# Nanobody substitutions against a pyridoxamine 5'-phosphate oxidase domain protein

The nanobody covered a short helix, the neighboring strands and an acidic loop on its target, a pyridoxamine 5'-phosphate oxidase N-terminal domain-containing protein. All structures and outcomes here were predicted by computation, and none was measured in an experiment.

Target sequence: MVKMPPDVQEAISKQSPVPVATADSAGKPNVVFVGFLRIVDDETIQIADNFFDKTAANLGENPHVSIVVYDGEKKKSFQIKGSVEIVTEGSVYADVVAWVHAKSKALPAKAAVVMHVEEVYNAMYGPDAGKRII

Starting nanobody: QVQLQESGGGLVQPGGSLRLSCAASGFTVSEAAMYWVRQAPEKGLEWVSTIRKDTDSIYYKDSVKGRFTVSRDNAKNTLYLQMNSLKPEDAAQYYCATYLPRGKSLIDYRGQGTQVTVSS

Modelled complex:
């Protein structure tokens, strides 16, 4: 796991919803917008699974995820890649349920998707496009 | 050999105060996110508070904001929960917890808990 720089963390925190990409074991991609995504430390992102279908199926057979964020104010964009654990009980899940239910108690909060950050790339156009940051 | 041991529970009257301690071994509390959770009889696990690693970021369940305070003593590798203005609905078994790697998986570690009872 790697530690996200502060500007990467800021860009993630400013964006909602966040596009989240997954793929099945054959590599067929899927992208959805996710409204419940947050940073819990500099190595870890949490996603709440309320209505995942193909995303949940992909993560069950291929536990890798990519997200992209754009901070138009700072003119920065980042691609963040990592692996996930699907959590349906315990303290992390209880925290995620509380977070989701603070917005709406009607949301199912089916699982906590815990993303461990492995790679960060510059996604802004220009001479550093695609450059690995960490 | 991750271990968490909660202490400091007891019986208090409504409006009273307790300070819970969570002694940790096998990992450094400042290098992990730490949780306070609680469980009343025949109820599910309820989130109370989260403290992120090496930050000022501490989050509380709305019903305990302003009454409960989390802190760490890194020299003692210990997490604290100061509970003021206790209410009957705060009565529960209280646990500290953390989420740490074991092999390729992350495991939710939790102590045995400490009982908080609030009665008039």
């Amino acid at each position: 796991m790697v530690k996200m720089p502060p500007d990467v963390q800021e860009a993630i925190s400013k964006q909602s919803p966040v596009p989240v990409a997954t793929a099945d074991s054959a590599g067929k991609p899927n992208v959805v917008f996710v409204g419940f995504l947050r940073i819990v430390d500099d190595e870890t992102i949490q996603i709440a699974d309320n209505f995942f279908d193909k995303t949940a199926a992909n993560l069950g057979e291929n536990p890798h995820v990519s997200i992209v964020v754009y901070d138009g104010e700072k003119k920065k964009s980042f691609q963040i890649k990592g692996s996930v654990e699907i959590v349906t009980e315990g303290s992390v899940y209880a925290d995620v349920v509380a977070w989701v239910h603070a917005k709406s108690k009607a949301l199912p909060a089916k699982a906590a998707v815990v993303m461990h950050v492995e790679e960060v790339y510059n996604a802004m156009y220009g001479p550093d496009a695609g450059k690995r940051i960490i | 050999q991750v271990q968490l041991q909660e202490s400091g529970g007891g019986l208090v009257q409504p409006g009273g105060s307790l300070r819970l301690s969570c002694a940790a071994s096998g990992f450094t509390v400042s290098e992990a996110a730490m949780y306070w959770v609680r469980q009343a009889p025949e109820k599910g696990l309820e989130w109370v508070s989260t403290i992120r690693k090496d930050t000022d970021s501490i989050y509380y369940k709305d019903s305990v904001k302003g009454r409960f305070t989390v802190s760490r003593d890194n020299a003692k590798n210990t997490l604290y929960l100061q509970m003021n203005s206790l209410k009957p609905e705060d009565a529960a078994q209280y646990y500290c917890a953390t989420y740490l790697p074991r092999g390729k998986s992350l495991i939710d570690y939790r102590g045995q808990g400490t009982q908080v009872t609030v009665s008039s």

Residues are numbered sequentially along each chain, without an antibody numbering scheme. At the start, binder Tyr35, Val37, Trp47 and Thr50 met the target helix between Ser91 and Ala98. CDR2 reached the stretch from target Ile39 to Glu43, while CDR3 lay against the helix and strands. Each step modified the incumbent, the best design up to that point.

## Step 1

Binder Asp56, which had no steady target contact, went to Gly, and Ser105, which grazed target Glu85, went to Lys. The pair ranked far higher and became the incumbent. Gly56 made no steady contact either, and Lys105 only brushed Glu85. A more positive binder may have suited this acidic surface, but neither substitution was tested alone.

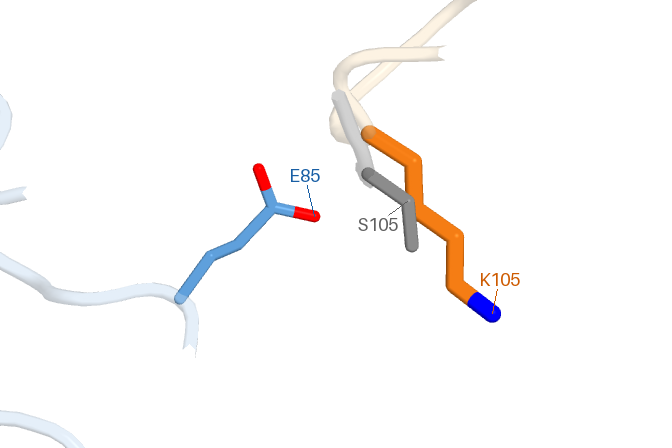
Ser105 to Lys beside target Glu85, with the old side chain gray, the new one orange and the target blue. Throughout, dashed lines are the polar contacts of just the one model drawn; only those that persist from model to model count as bonds in the text.

## Step 2

Binder Lys104, with no lasting partner on the target, was changed to Gly. The calculation disfavored the variant, and Lys104 stayed. Gly104 lightly touched target Glu85, which explained little; lost charge or a looser loop may have mattered.

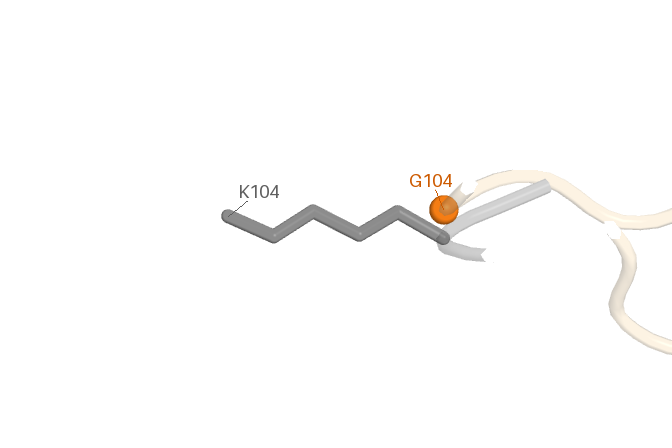
Lys104 to Gly, with no target residue near enough to draw.

## Step 3

The binder received Arg52 to His, Tyr99 to Leu and Leu106 to Ile. Arg52 had hydrogen-bonded to the target's Ile39 backbone and rested on Val40. Tyr99 had covered target Val92, and Leu106 had met His116 while its backbone bonded to Glu85. The variant underperformed badly in silico and was dropped. It could not be placed reliably, leaving the cause unresolved.

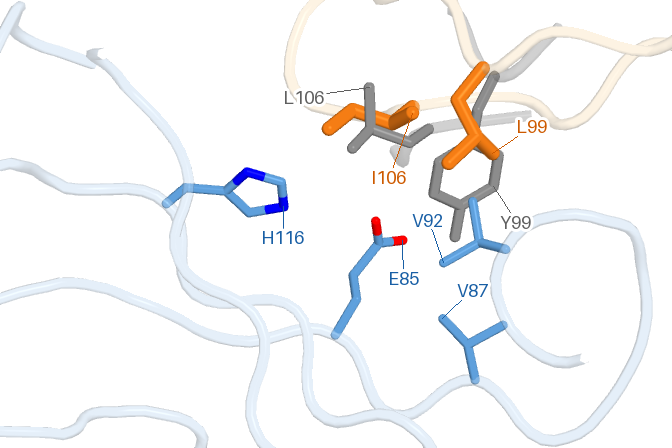
Tyr99 to Leu and Leu106 to Ile, overlaid on the earlier pose near target Glu85, Val92 and His116.

## Step 4

Binder Tyr99, against target Val92, became Ile, and Asp108 became Trp. The aspartate had touched target Gly90 and hydrogen-bonded to Ser91 through both its backbone and side chain. The result was far inferior by the score, so the incumbent stood. No dependable pose emerged. Tryptophan cannot accept hydrogen bonds as a carboxylate does, though losing the tyrosine may also have contributed.

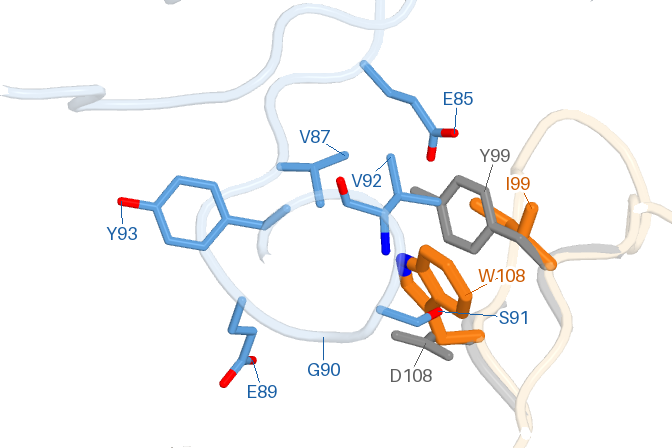
Tyr99 to Ile and Asp108 to Trp, overlaid on the earlier pose near target Gly90, Ser91 and Val92.

## Step 5

This step combined binder Arg52 to Tyr with Lys105 to Arg. Arg52 had engaged target Ile39 and Val40, whereas Lys105 had scarcely reached Glu85. The combination ranked far lower and was discarded. Its placement was uncertain. Position 52 seemed the likelier cause, since the other substitution preserved charge at a marginal contact.

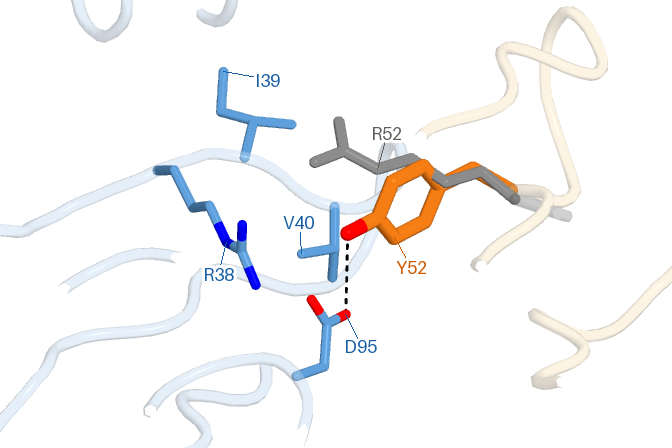
Arg52 to Tyr near target Arg38, Ile39, Val40 and Asp95.

## Step 6

Binder Tyr35 went to Phe, Tyr99 to Ala and Asp108 to Asn. Tyr35 had lain across target Ser91, Val92 and Asp95, with Tyr99 on Val92 and Asp108 bonded to Ser91. The calculation strongly disfavored the set, and none was kept. No convincing complex was predicted. A hydroxyl, a ring and a charge had left the same helix together, so their effects could not be separated.

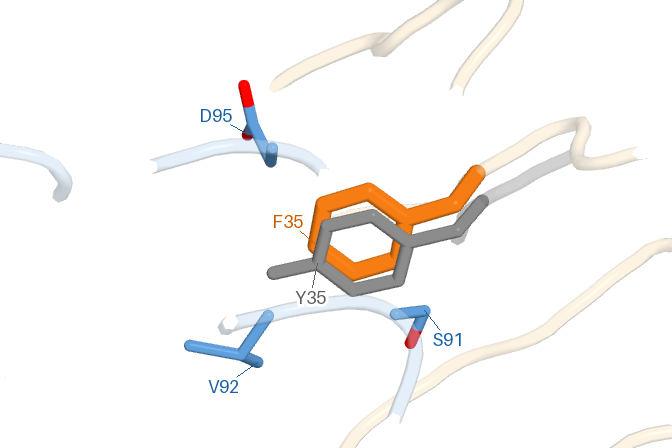
Tyr35 to Phe beside target Ser91, Val92 and Asp95.

## Step 7

Binder Arg52 to Ile altered the contact with target Ile39 and Val40, and Leu106 to Gln altered the one with Glu85 and His116. This variant ranked far below the incumbent and was set aside. It had no reliable pose. Isoleucine, short and branched, offers no side-chain donor for the target backbone, which may explain the loss.

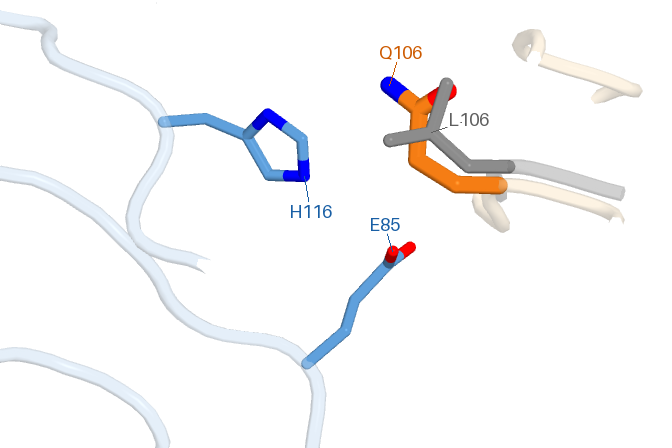
Leu106 to Gln near target Glu85 and His116.

## Step 8

Binder Leu106 to Gln was now paired with Arg52 to Lys, starting from the same contacts. The pair outperformed the incumbent in silico and replaced it. Lys52 kept the bond to target Ile39 and the contact with Val40, without arginine's close approach to the positive Arg38. Gln106 retained leucine's contacts and added packing against Glu85. Only position 52 differed from step 7, suggesting that it needed a long, positively charged donor.

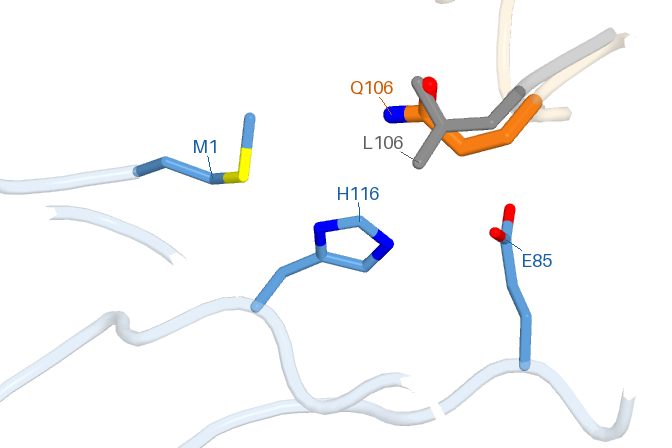
Leu106 to Gln among target Met1, Glu85 and His116.

## Step 9

Binder Leu100, which had no persistent target contact, became Glu. The substitution was inferior by the score and was not retained. Glu100 found no steady partner either, but other contacts moved. Binder Pro101 gained target His116, while binder Lys53 lost Asp41 and Tyr99 lost a hydrogen bond to Glu85. The effect was probably indirect.

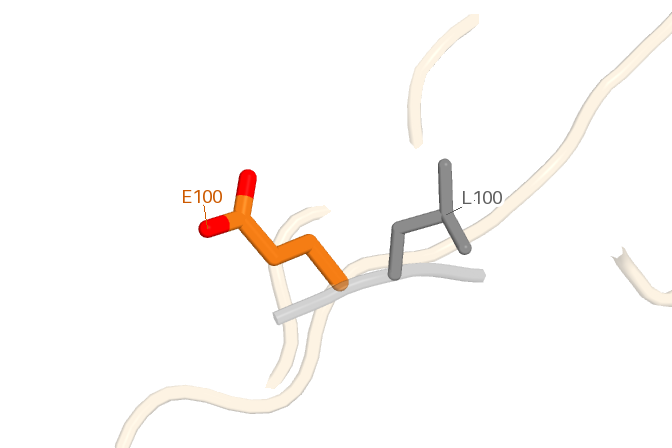
Leu100 to Glu, with no target residue within drawing range.

## Step 10

The substitutions were binder Tyr35 to Gln, Lys52 to Leu and Asp108 to Gln. Tyr35 and Asp108 had held the target helix around Ser91, and Lys52 had bonded to the Ile39 backbone. The variant ranked far lower, leaving the incumbent in place. Its pose was unresolved, perhaps because both helix and strand contacts had been disturbed.

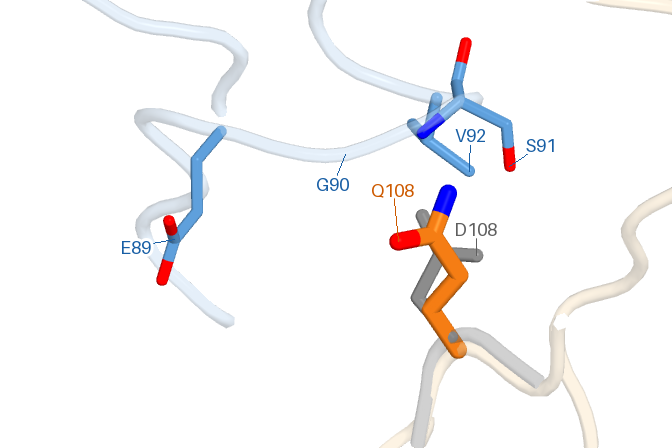
Asp108 to Gln, overlaid on the earlier pose near target Glu89, Gly90, Ser91 and Val92.

## Step 11

Binder Tyr35 to Lys and Asp108 to Leu replaced two residues that had converged on target Ser91. The pair was heavily disfavored by the calculation and was dropped. No trustworthy placement resulted. A leucine side chain cannot reproduce aspartate's hydrogen bonds, and lysine lacks tyrosine's flat face; either could have been responsible.

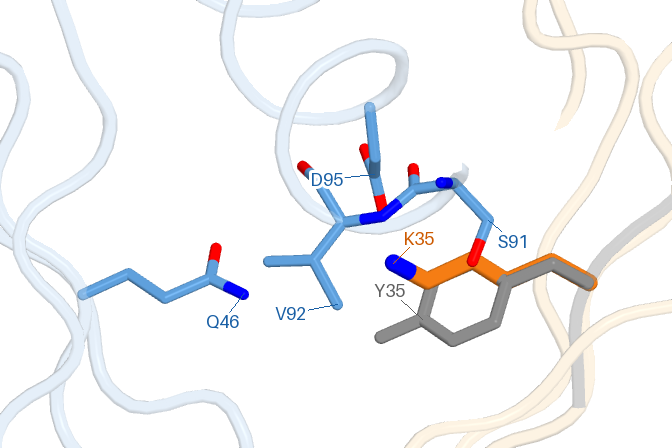
Tyr35 to Lys, overlaid on the earlier pose near target Gln46, Ser91, Val92 and Asp95.

## Step 12

Binder Tyr35, on the target helix, went to Leu, and Lys52, on target Ile39 and Val40, went to Ser. The variant underperformed in silico and was not kept. The pose shifted: Leu35 met Ser91 and Ala94, Ser52 only grazed Arg38, and framework contacts with Gly90, Ser91 and Asp95 were lost. The smaller side chains may have let the binder slide.

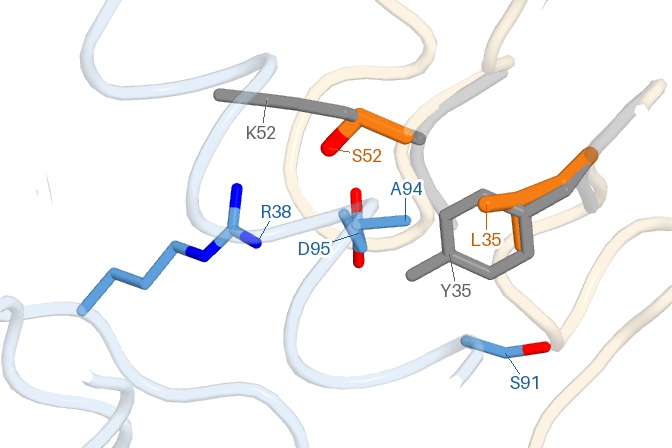
Tyr35 to Leu and Lys52 to Ser near target Arg38, Ser91 and Ala94, with the old binder overlaid on the new pose.

## Step 13

Binder Lys52, bonded to the target's Ile39 backbone and resting on Val40, returned to Arg. This was superior by the score and became the incumbent. Arg52 kept Val40 but lacked the Ile39 bond and sat near the like-charged Arg38, so the contacts did not explain the gain. The design differed from that of step 1 only by Gln106, which was therefore preferred to leucine in this background.

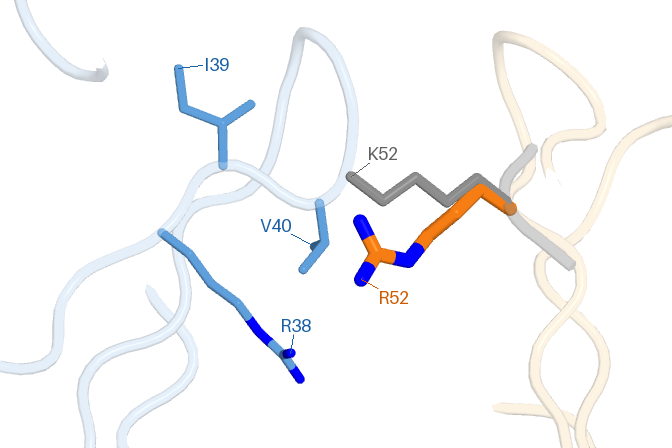
Lys52 to Arg beside target Arg38, Ile39 and Val40.

## Step 14

Binder Arg52 went to Tyr, Asp54 to Gly and Gln106 to Leu. On the target, Arg52 had touched Val40, Asp54 had met Asp41 and bonded to the Asp42 backbone, and Gln106 had lain against Glu85 and His116. The set ranked far lower and was discarded. As in step 5, the other variant with Tyr52, no reliable pose was found, casting suspicion on that ring.

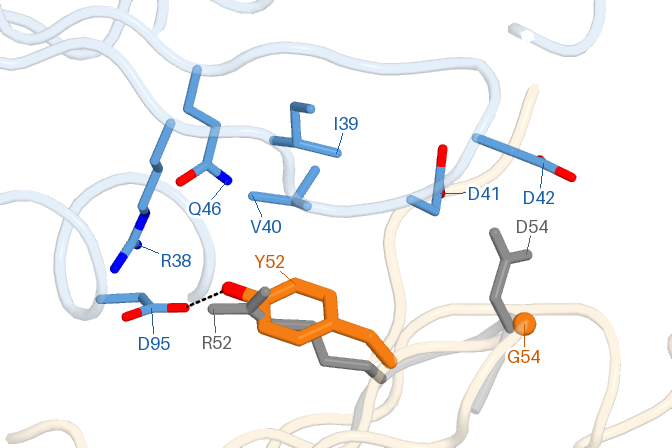
Arg52 to Tyr and Asp54 to Gly near target Arg38, Val40, Asp41 and Asp42.

## Step 15

Binder Tyr99 to Leu was tested alone. The tyrosine had hydrogen-bonded to target Glu85 and nestled against Val87, Val92 and Val114. Leucine underperformed severely in silico, and Tyr99 stayed. The binder could no longer be placed with confidence. Hydrophobicity alone was apparently insufficient without tyrosine's ring, reach or hydroxyl.

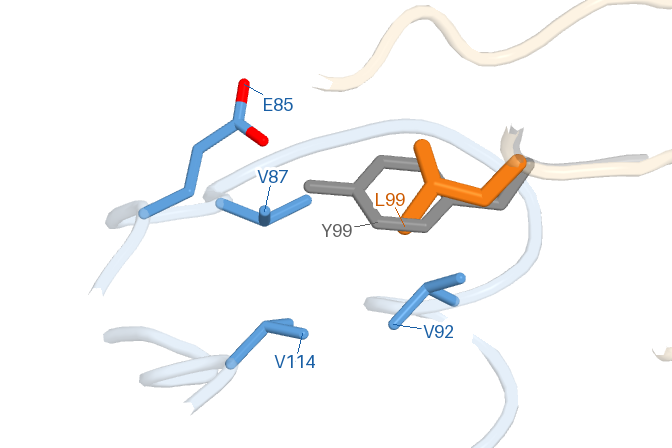
Tyr99 to Leu among target Glu85, Val87, Val92 and Val114.

## Step 16

Binder Asp54, against target Asp41 and Asp42, and Lys104, just reaching Glu85, both went to Gly. The ranking was essentially unchanged, and the incumbent was retained. Neither glycine held a steady contact. Losing the bond to the Asp42 backbone may have been offset by relief of repulsion between acids.

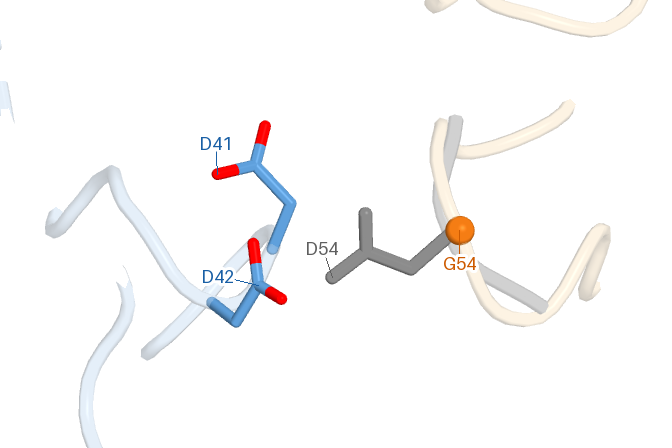
Asp54 to Gly beside target Asp41 and Asp42.

## Step 17

Binder Leu100, still without a steady partner, was again changed to Glu, now with Arg52 present. The calculation disfavored it, and leucine remained. Glu100 made no lasting contact. Binder Arg52 gained target Gln9 and Asp41 and left Arg38, while Tyr99 lost Val114, again suggesting an indirect effect.

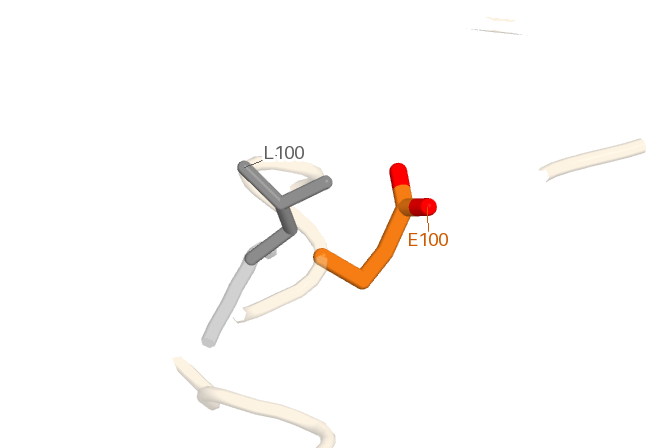
Leu100 to Glu, with no target residue close enough to show.

## Step 18

Binder Leu100 to Glu, Lys104 to Gly and Gln106 to Leu were combined. Leu100 had lacked steady contact, Lys104 had brushed target Glu85, and Gln106 had met Glu85 and His116. The combination ranked higher and became the incumbent. Leu106 lay against Glu85, Val87 and Val92, and binder Pro101 took up His116. Glu100 still had no steady partner, and Gly104 grazed Glu85. Each of these residues had fared worse in another background, so they probably cooperated, perhaps by reshaping CDR3 to bring leucine onto the valines.

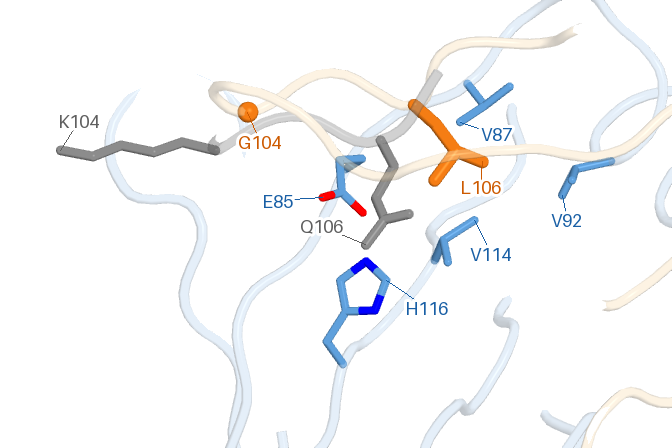
Gln106 to Leu and Lys104 to Gly near target Glu85, Val87, Val92 and His116.

## The final design and what the predictions favor

Step 18 gave the best design, which ranked far above the start and had a confidently predicted interface. Its net substitutions were Asp56 to Gly, Leu100 to Glu, Lys104 to Gly and Ser105 to Lys.

Final nanobody: QVQLQESGGGLVQPGGSLRLSCAASGFTVSEAAMYWVRQAPEKGLEWVSTIRKDTGSIYYKDSVKGRFTVSRDNAKNTLYLQMNSLKPEDAAQYYCATYEPRGGKLIDYRGQGTQVTVSS

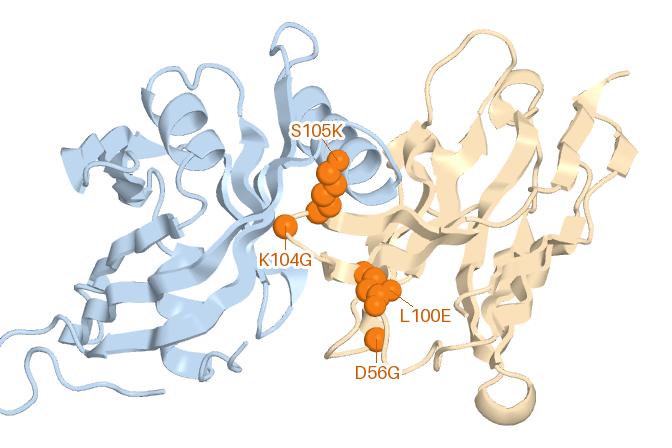
The final complex, with the target pale blue, the binder pale orange and side chains that differ from the start as orange spheres.

The predictions favor tyrosine at binder position 99, against target Val92, and a long cationic side chain at 52, against Val40, with arginine ahead of lysine. They also appear to favor binder Tyr35 on the helix and Asp108 bonded to target Ser91, although neither was changed alone. Binder Val37, Leu45, Trp47 and Thr50 supported the helix region, and Lys53 formed a salt bridge with target Glu43; none was varied.

Binder position 106 can take glutamine or leucine, depending on its CDR3 neighbors, and Asp54 appears dispensable. The predictions argue against smaller aliphatic residues at 99, uncharged residues at 52, replacing Tyr35 and Asp108 together, and introducing Glu100 or Gly104 singly.